The antibody covers a surface of an AraC effector-binding domain-containing protein where helices, strands and loops meet. One side offers a patch of aromatic and aliphatic side chains, met by the light chain (VL). The other offers a loop leading into a helix, met by the heavy chain (VH) with help from VL.

Target sequence: MKLYEIDSVRTNNFSKDVGEKIGQLWSQVMSQVQNDDTVIYGIYHDYENDYHGDYTLTIASEQKTVKRLLDIPSQKYELFPVDTTSEIGVIEAWQKVWSLEEESKIERTYQYDFEKYDLDGTVTLYIGIQ

Starting antibody Fv: VH: EVQLVQSGAEVKKPGSSVKVSCKASGGSFSDDRISWVRQAPGQGLEWMGVISPIYGYTNYAQKFQGRVTITADESTSTAYMELSSLRSEDTAVYYCARSGTGSLVLDSWGQGTLVTVSS VL: NFMLTQPHSVSESPGKTVTISCTRSSGNIGNRTVQWYQQRPGSAPTTVIYENNKRPSGVPDRFSGSIDSSSNSASLTISGLKTEDEADYYCQSHDIYLRHRVFGGGTKLTVL

Predicted starting complex, target first:
């Protein structure tokens, strides 16, 4: 799957500044996107280990940009719908993923995971699985 | 029905901090989201941030990132908003407001807390 | 980064109908719910419309909300205007990317 990278950040879920870094990333990206009639992806990759360690979050779109092409290899995904009527629906979806992983009900690849923000307003979490 | 009662008005000097409390009753505090919204004199509503106590999740508007801290004490069903490095333009009424599970509506509002920042 | 733009003020006579617009600058307004709040002087806001067109209990049916996809706007319509409707009105939506609430600039309704 080929996407156009807009911007990225390196962080982890347990640093004091993770919220600031991710918020700044999205703010910078949304200032560059001319219109919201494209599919936007929040892509988690280059994991140090698992969800406890460092990772890179890259924001990309299907629309051609001046930035580089990002080629996400094919893999199996488990899909988690996000409740967009919940202010914290993305967080709730991630919490469900981590709970299932801790219970050994999914085996994650830790290659690429992403949030897909579709044109119809749906948001879906794609988790790479073995 | 959720009711939100805030702490009283405060007068602060530039460079100081303020911490406003918001005590909730009549709901499931841990499952709710508490937002903080301010309104400068004669101005509109400005969203500052939110806390979800059950997940320990906070999210702040970019304008306030680095100066605002929102916390919750589940044992007292009380949310707090602390704003540091106060300036005169931070003079405003500060509201807490609640949204329930699966909702984006702020369906209960505190009475507001006037914070005056003057030299 | 989107804005919700409202007229600064509107006025109308008792018994008449007024419509307050709320235009979203980018992204489809229909993809996220719109809420409307009423604020009387010296008071906290209260909800008059949620989820585009629903009324909380106790809000009269002369308050209605709608979405117009072609203009990328929401509207609050108040029919049978009463002097007690004189207030500031704010629309609100959600920025799904930043996970922030966004308020419109507010509209002062005067009932003459």
């Amino acid at each position: 799957m080929k996407l156009y990278e807009i911007d990225s950040v390196r962080t982890n879920n347990f640093s004091k500044d993770v919220g600031e870094k991710i918020g700044q990333l999205w703010s910078q990206v949304m200032s560059q996107v001319q219109n919201d009639d494209t599919v936007i992806y929040g892509i988690y990759h280059d994991y140090e280990n698992d969800y406890h360690g460092d990772y890179t979050l890259t924001i990309a779109s299907e629309q051609k940009t001046v930035k580089r092409l990002l080629d996400i290899p094919s893999q199996k995904y488990e899909l988690f719908p996000v409740d967009t009527t919940s202010e914290i629906g993305v967080i709730e979806a991630w919490q469900k993923v981590w709970s299932l992983e801790e219970e050994s009900k999914i085996e994650r690849t830790y290659q690429y995971d992403f949030e897909k923000y579709d044109l119809d307003g749906t948001v879906t979490l794609y988790i790479g699985i073995q | 029905e959720v009711q939100l009662v805030q702490s009283g008005a405060e007068v602060k000097k530039p460079g100081s901090s303020v911490k406003v409390s918001c005590k909730a009753s009549g709901g499931s505090f841990s499952d709710d989201r508490i937002s903080w919204v301010r309104q400068a004199p004669g101005q509109g509503l400005e969203w500052m941030g939110v806390i979800s106590p059950i997940y320990g999740y906070t999210n702040y508007a970019q304008k306030f990132q680095g100066r605002v801290t929102i916390t919750a004490d589940e044992s007292t069903s009380t949310a707090y908003m602390e704003l540091s490095s106060l300036r005169s333009e931070d003079t405003a009424v500060y509201y807490c407001a609640r949204s329930g599970t699966g909702s984006l509506v702020l369906d209960s509002w505190g009475q507001g807390t006037l914070v005056t920042v003057s030299s | 980064n989107f804005m919700l733009t409202q007229p600064h003020s509107v006025s109308e006579s008792p018994g008449k109908t007024v419509t307050i617009s709320c235009t979203r600058s980018s992204g489809n307004i229909g993809n996220r719910t719109v809420q409307w709040y009423q604020q009387r002087p010296g008071s906290a806001p209260t909800t008059v419309i949620y989820e585009n067109n629903k009324r909380p209990s106790g809000v009269p049916d002369r308050f209605s909300g709608s979405i117009d996809s072609s203009s990328n706007s929401a509207s609050l319509t108040i029919s049978g205007l009463k002097t007690e409707d004189e207030a500031d009105y704010y629309c609100q939506s959600h920025d799904i990317y930043l996970r922030h609430r966004v308020f419109g600039g507010g509209t002062k309704l005067t009932v003459l």

Every structure here is predicted, and every effect comes from a computed assessment of the interface rather than a measurement. Numbering runs sequentially along each chain. Antibody residues carry VH or VL, and residues without that prefix belong to the target. Each candidate is built on and compared with the parent, the best design so far.

## Candidate 1: VL N31S

VL N31, in CDR-L1, hydrogen-bonds to the backbone of L119 and rests against G121. With serine in its place, predicted binding is essentially unchanged, and the starting design remains the parent.

The shorter side chain loses the hydrogen bond and only grazes G121. New contacts, from VL R32 to T84 and from VL H94 to E87, may offset the loss.

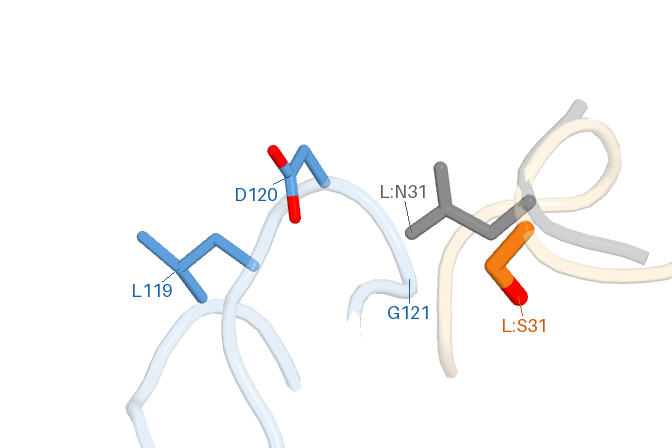
VL N31S beside L119, D120 and G121, with the old side chain in gray, the new one in orange and target residues in blue. Throughout, dashed lines are the polar contacts of just the one model drawn; a bond that most other predictions lack is treated as absent in the text.

## Candidate 2: VL H94A

VL H94, in CDR-L3, makes only glancing contact with E87. Trimming it to alanine improves predicted binding, and this candidate becomes the parent.

Alanine has no consistent target contact, but the antibody shifts. VH R33 gains a salt bridge to E87 and VH Q62 reaches S31, while CDR-H2 gives up some packing on I88 and E92. The benefit probably comes indirectly, through this repositioning.

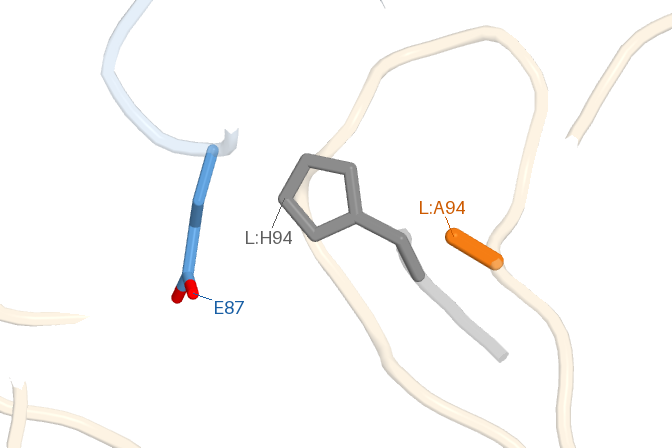
VL H94A, shown with target E87.

## Candidate 3: VH R33E + VL R32Q

VH R33, in CDR-H1, lies against E87 and I88 and pairs with the charge of E87. VL R32, in CDR-L1, touches T84 and hydrogen-bonds to the G121 backbone. When they become glutamate and glutamine respectively, predicted affinity falls sharply, so the parent stays.

No reliable binding arrangement emerges. A glutamate near E87 could be repelled, but the effects of the two mutations cannot be separated.

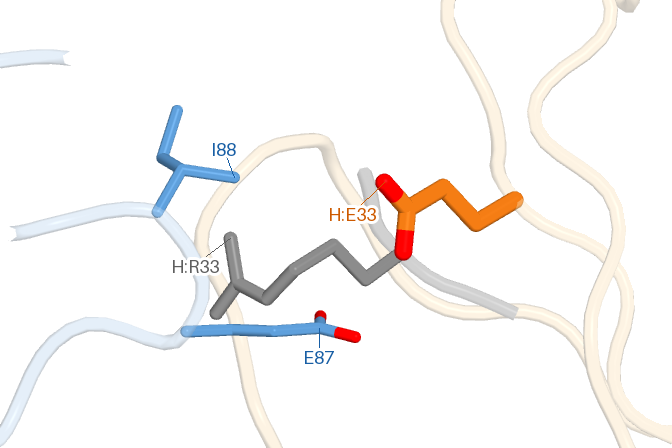
VH R33E, shown with target E87 and I88.

## Candidate 4: VH Y55R + VL Y97G

VH Y55, in CDR-H2, covers I88, I91 and Q95, hydrogen-bonding to the last. VL Y97, in CDR-L3, sits among target W26, M30, V33, I40 and Y117 and bonds to the T38 backbone. The modelled interaction gets much weaker with arginine and glycine in their places, and neither is kept.

The complex is too uncertain for contacts to be assigned. Removing two aromatic rings likely costs considerable hydrophobic packing, though each one's share is unknown.

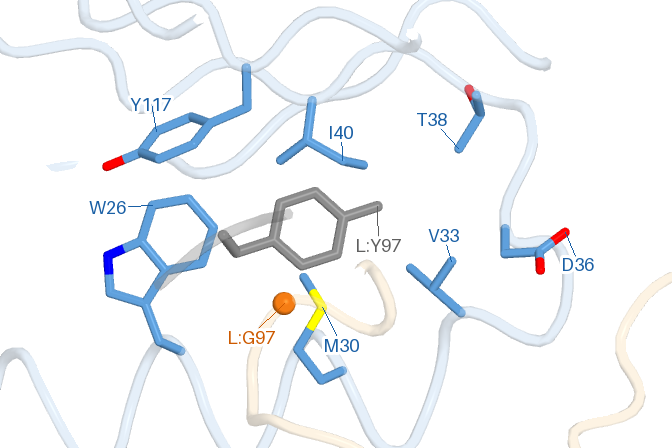
VL Y97G among target residues including W26, M30, I40 and Y117.

## Candidate 5: VH Y55H + VL D95N

Histidine now replaces VH Y55 over I88, I91 and Q95. Asparagine replaces VL D95, a CDR-L3 residue that touches M30 and lies near the like charge of D36. Predicted affinity is lower, and the parent is retained.

Both new residues only brush their neighbors. VL R99 gains a hydrogen bond to Y117, and VL N1 loses one to the M30 backbone. Lost packing plausibly outweighs any relief of repulsion.

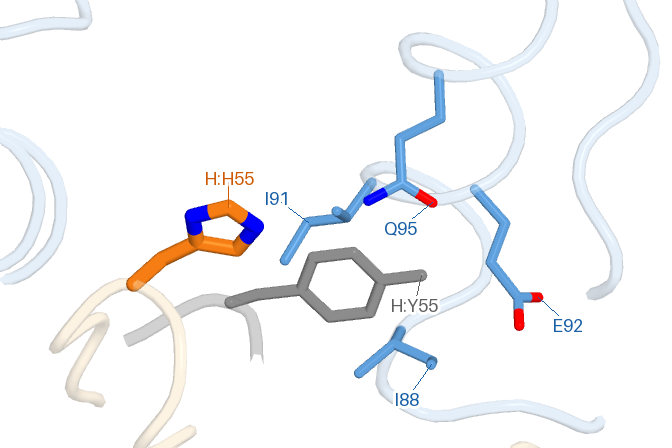
VH Y55H beside target I88, I91, E92 and Q95.

## Candidate 6: VH R33V

Valine replaces VH R33, which contacts I88 and forms a salt bridge with E87. Predicted affinity rises, and the mutation joins VL H94A in the parent.

Valine keeps only the I88 contact, and a few interactions elsewhere disappear, including a salt bridge from VL R24 to D36. A compact nonpolar group may simply fit better against I88. Salt bridges carry a cost in stripping water from charges, so losing one need not hurt.

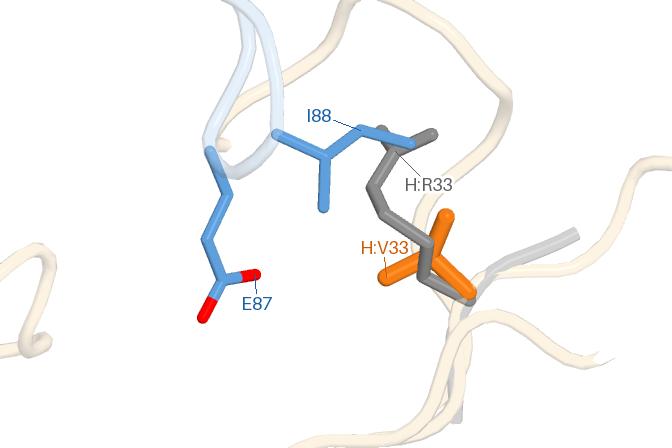
VH R33V near E87 and I88, with the earlier antibody superimposed on the new pose.

## Candidate 7: VL Y97I

VL Y97 nestles against W26, M30, I40 and Y117. Exchanging it for isoleucine greatly reduces predicted binding, so tyrosine stays.

Isoleucine touches the same residues and also target N35, so the list of partners does not explain the drop. A branched side chain may fill this patch less closely than a broad ring, and it offers no hydroxyl.

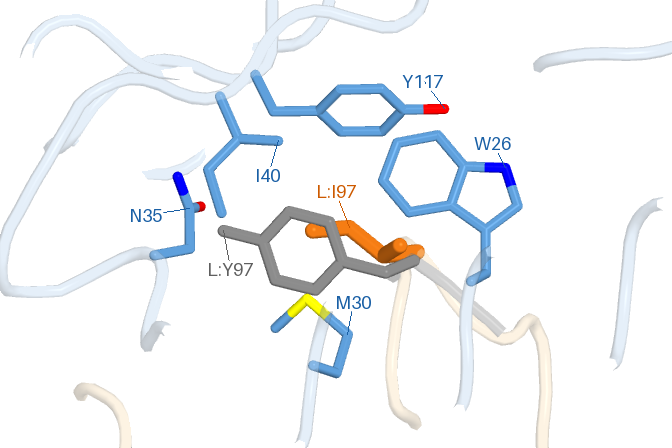
VL Y97I amid target W26, M30, N35, I40 and Y117.

## Candidate 8: VH L104E

VH L104, in CDR-H3, lies along T85, S86 and E87 and shares a backbone-to-backbone hydrogen bond with T85. Glutamate leaves predicted affinity about level and is not carried forward.

The new residue has no stable target contact, while VH S35 gains a hydrogen bond to E87. Local rearrangement may compensate for the missing leucine.

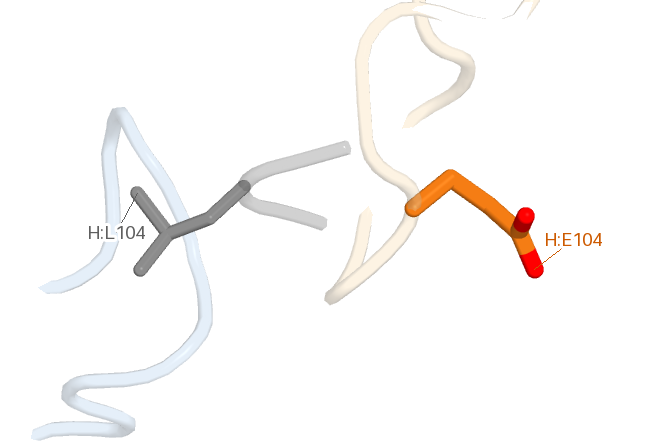
VH L104E, with the earlier antibody overlaid on the new pose and no target residue near enough to draw.

## Candidate 9: VL R32Y + VL Y97F

Tyrosine replaces VL R32, which contacts T84 and the G121 backbone, and VL Y97 loses its hydroxyl in the patch around W26. The modelled interaction is far weaker, and the parent stands.

Phenylalanine still meets W26, M30, I40 and Y117. VL Y32 rests on G121 without the hydrogen bond or the T84 contact, and VH V50 leaves E87. Losing the arginine is a plausible cause, but the hydroxyl may matter too.

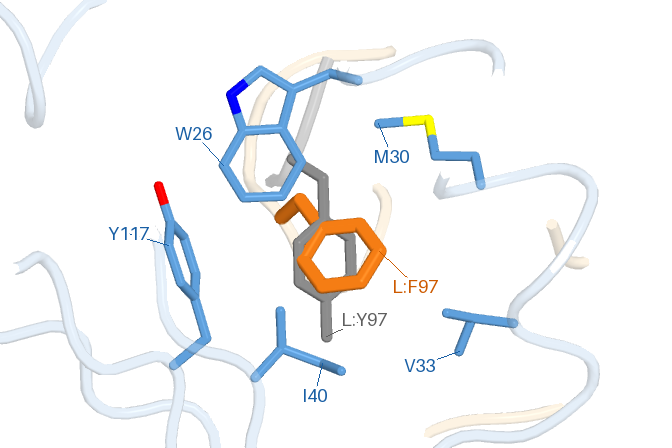
VL Y97F with target W26, M30, V33, I40 and Y117.

## Candidate 10: VL R99M

VL R99, in CDR-L3, touches V90, forms a salt bridge with E115 and hydrogen-bonds to Y117. Predicted binding is reduced with methionine, so arginine remains.

Methionine settles against T84 and E87 instead, and VH V33 also picks up E87. This packing apparently cannot replace arginine's charge pairing and hydrogen bonding.

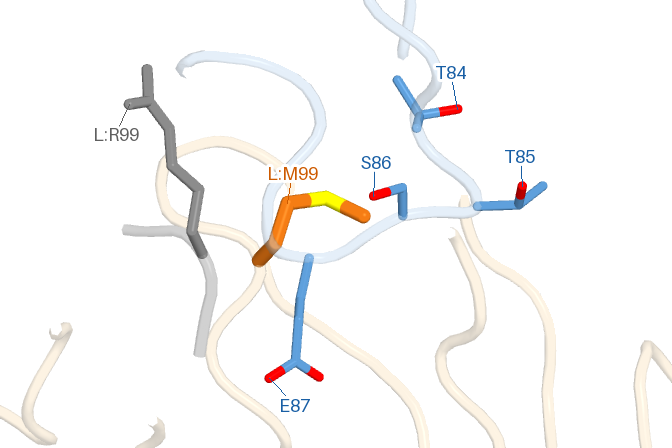
VL R99M near T84, T85, S86 and E87, with the earlier antibody laid over the new pose.

## Candidate 11: VH V33Y + VL R32Y

Tyrosines replace both VH V33, which sits against I88, and VL R32, which meets T84 and the G121 backbone. Predicted affinity falls steeply, and both mutations are dropped.

The antibody cannot be placed on the target with confidence. Two bulky rings may be hard to accommodate, but there are no dependable contacts to confirm this.

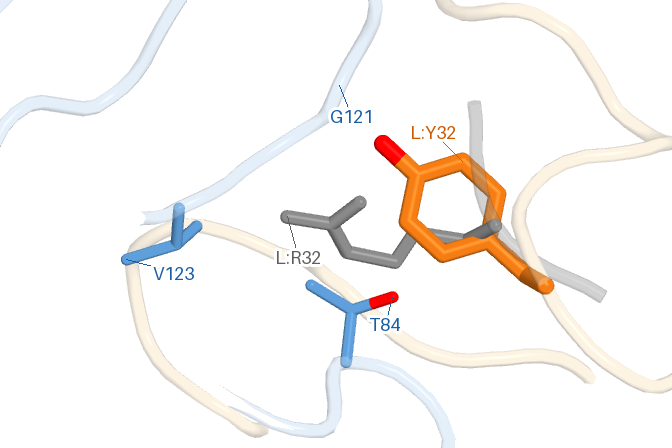
VL R32Y beside target T84, G121 and V123.

## Candidate 12: VH V33Y

Here tyrosine replaces VH V33, next to I88, with no accompanying mutation. The modelled interaction gets weaker, and the parent keeps valine.

The ring reaches E87 and I88, but CDR-H2 loses contacts from VH V50 to E87, VH Y55 to Q95 and VH Y57 to I91. Bulk here seems to displace neighbors, consistent with valine also outperforming arginine. The larger drop in candidate 11 suggests that VL R32Y adds harm of its own.

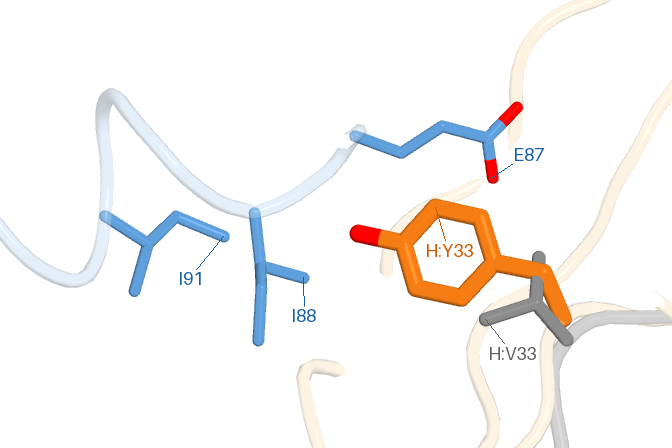
VH V33Y near E87, I88 and I91, with the earlier antibody superimposed on the new pose.

## Candidate 13: VH S35N

VH S35, in CDR-H1, scarcely reaches E87. Lengthening it to asparagine makes no clear difference to predicted binding, and serine is retained.

Asparagine hydrogen-bonds to E87, and VL gains contacts with target N35 and T84, while VH Y55 loses I91. These changes may roughly cancel.

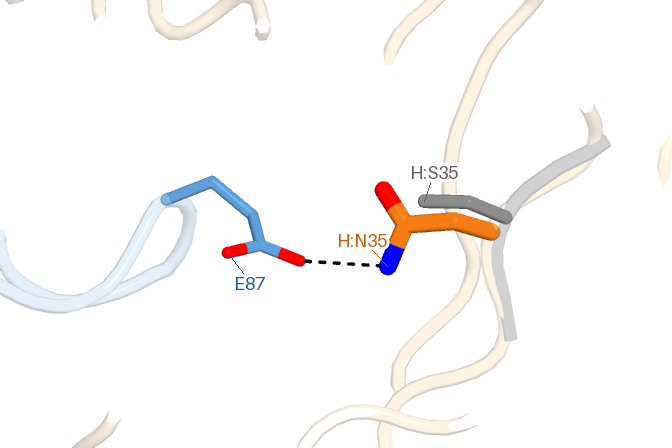
VH S35N, shown with target E87.

## Candidate 14: VL T33L + VL A94F

VL T33, in CDR-L1, only skims T85, and VL A94 has no regular target partner. With leucine and phenylalanine respectively, predicted affinity is higher, and both enter the parent.

Leucine packs against T85 and phenylalanine against E87, although VL R32 loses its T84 contact. The larger nonpolar groups probably fill space along this loop, but neither can be credited alone. The result also suggests that size alone was not the drawback of VL H94.

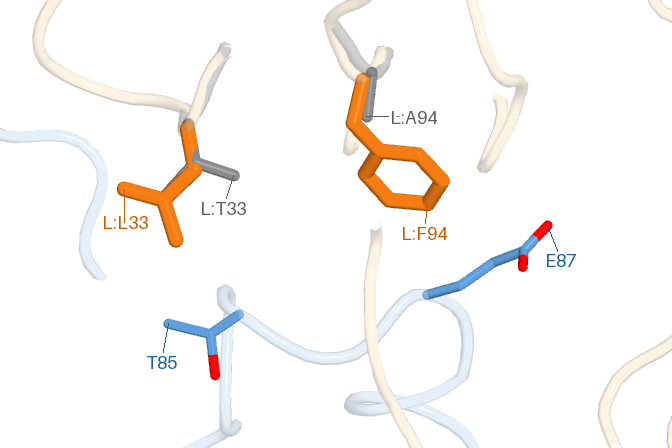
VL T33L + VL A94F beside target T85 and E87.

## Candidate 15: VL R101K

VL R101, in CDR-L3, forms a salt bridge with E87. The modelled interaction is about as strong with lysine, and the parent does not change.

Lysine preserves the bridge, suggesting that either positive side chain can serve. Meanwhile, VH gains contacts with E87 and sheds some with I88.

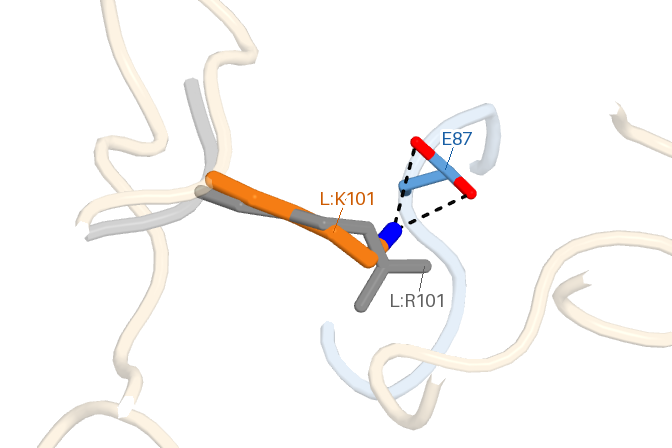
VL R101K, shown with target E87.

## Candidate 16: VH L104F

Phenylalanine replaces VH L104, which runs along T85, S86 and E87 and bonds to the T85 backbone. Predicted affinity holds roughly steady, so leucine stays.

The ring covers the same residues without the backbone bond, and VH S52 loses I88. Taken with the glutamate result, this points to a tolerant position.

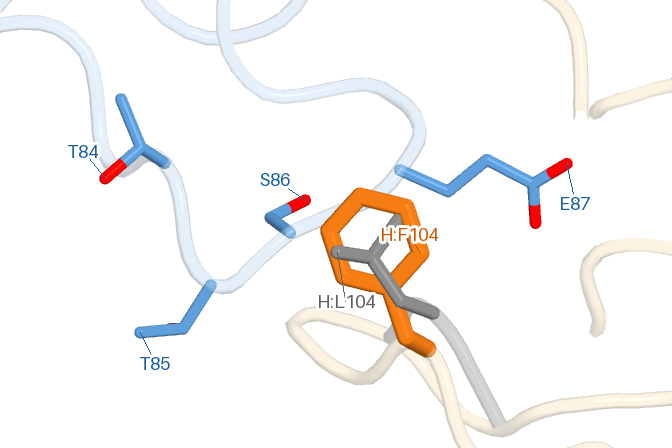
VH L104F alongside target T84, T85, S86 and E87.

## Candidate 17: VL F94Y

This mutation adds a hydroxyl to VL F94, whose ring leans on E87. Predicted binding is effectively unchanged, and phenylalanine is kept.

Tyrosine retains the packing and hydrogen-bonds to the E87 backbone. VH also gains E87 contacts, while VH S52 loses I88. The new bonds may only repay the cost of removing water from polar groups.

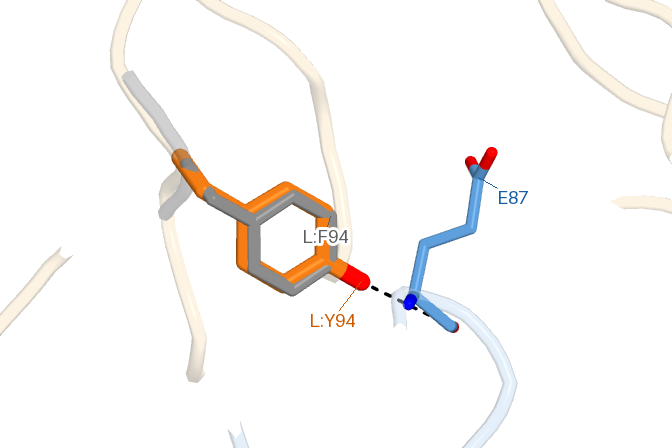
VL F94Y, shown with target E87.

## The best design and what the target favors

Candidate 14 is the best overall. It differs from the start by VH R33V + VL T33L + VL H94F, and its predicted affinity is far higher.

Final sequence: VH: EVQLVQSGAEVKKPGSSVKVSCKASGGSFSDDVISWVRQAPGQGLEWMGVISPIYGYTNYAQKFQGRVTITADESTSTAYMELSSLRSEDTAVYYCARSGTGSLVLDSWGQGTLVTVSS VL: NFMLTQPHSVSESPGKTVTISCTRSSGNIGNRLVQWYQQRPGSAPTTVIYENNKRPSGVPDRFSGSIDSSSNSASLTISGLKTEDEADYYCQSFDIYLRHRVFGGGTKLTVL

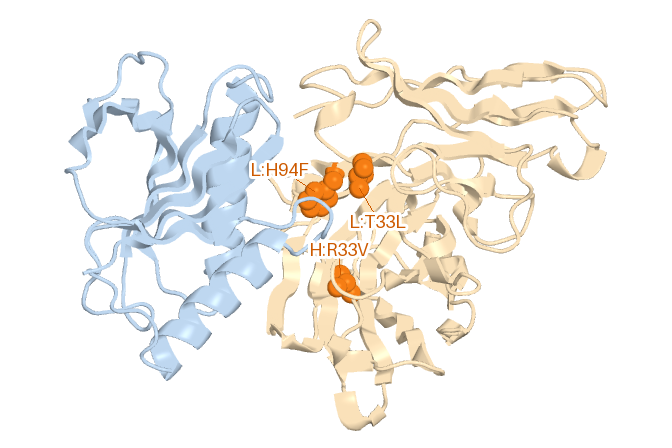
The final complex, with the target in pale blue, the antibody in pale orange and side chains that differ from the start as orange spheres.

On the patch formed by W26, M30, I40 and Y117, the predictions favor tyrosine at VL 97, flanked by the nonpolar VL I96 and VL L98. They favor arginine at VL 99 for E115 and, less directly, at VL 32 for the G121 backbone. Either arginine or lysine at VL 101 can pair with E87.

Along the loop from T85 to I88, they favor nonpolar packing: a compact valine at VH 33, and leucine at VL 33 together with phenylalanine or tyrosine at VL 94. VH Y55 and VH Y57 cover I88 and the adjoining helix, though the former is varied only in pairs of mutations and the latter not at all. VL 31, VH 35 and VH 104 tolerate the substitutions tried.

The predictions argue against bulky side chains at VH 33, against swapping VL Y97 for a smaller nonaromatic residue, and against removing the charge that faces E115. Extra hydrogen bonds to E87 bring no clear predicted gain, whereas well-fitted nonpolar side chains around it do.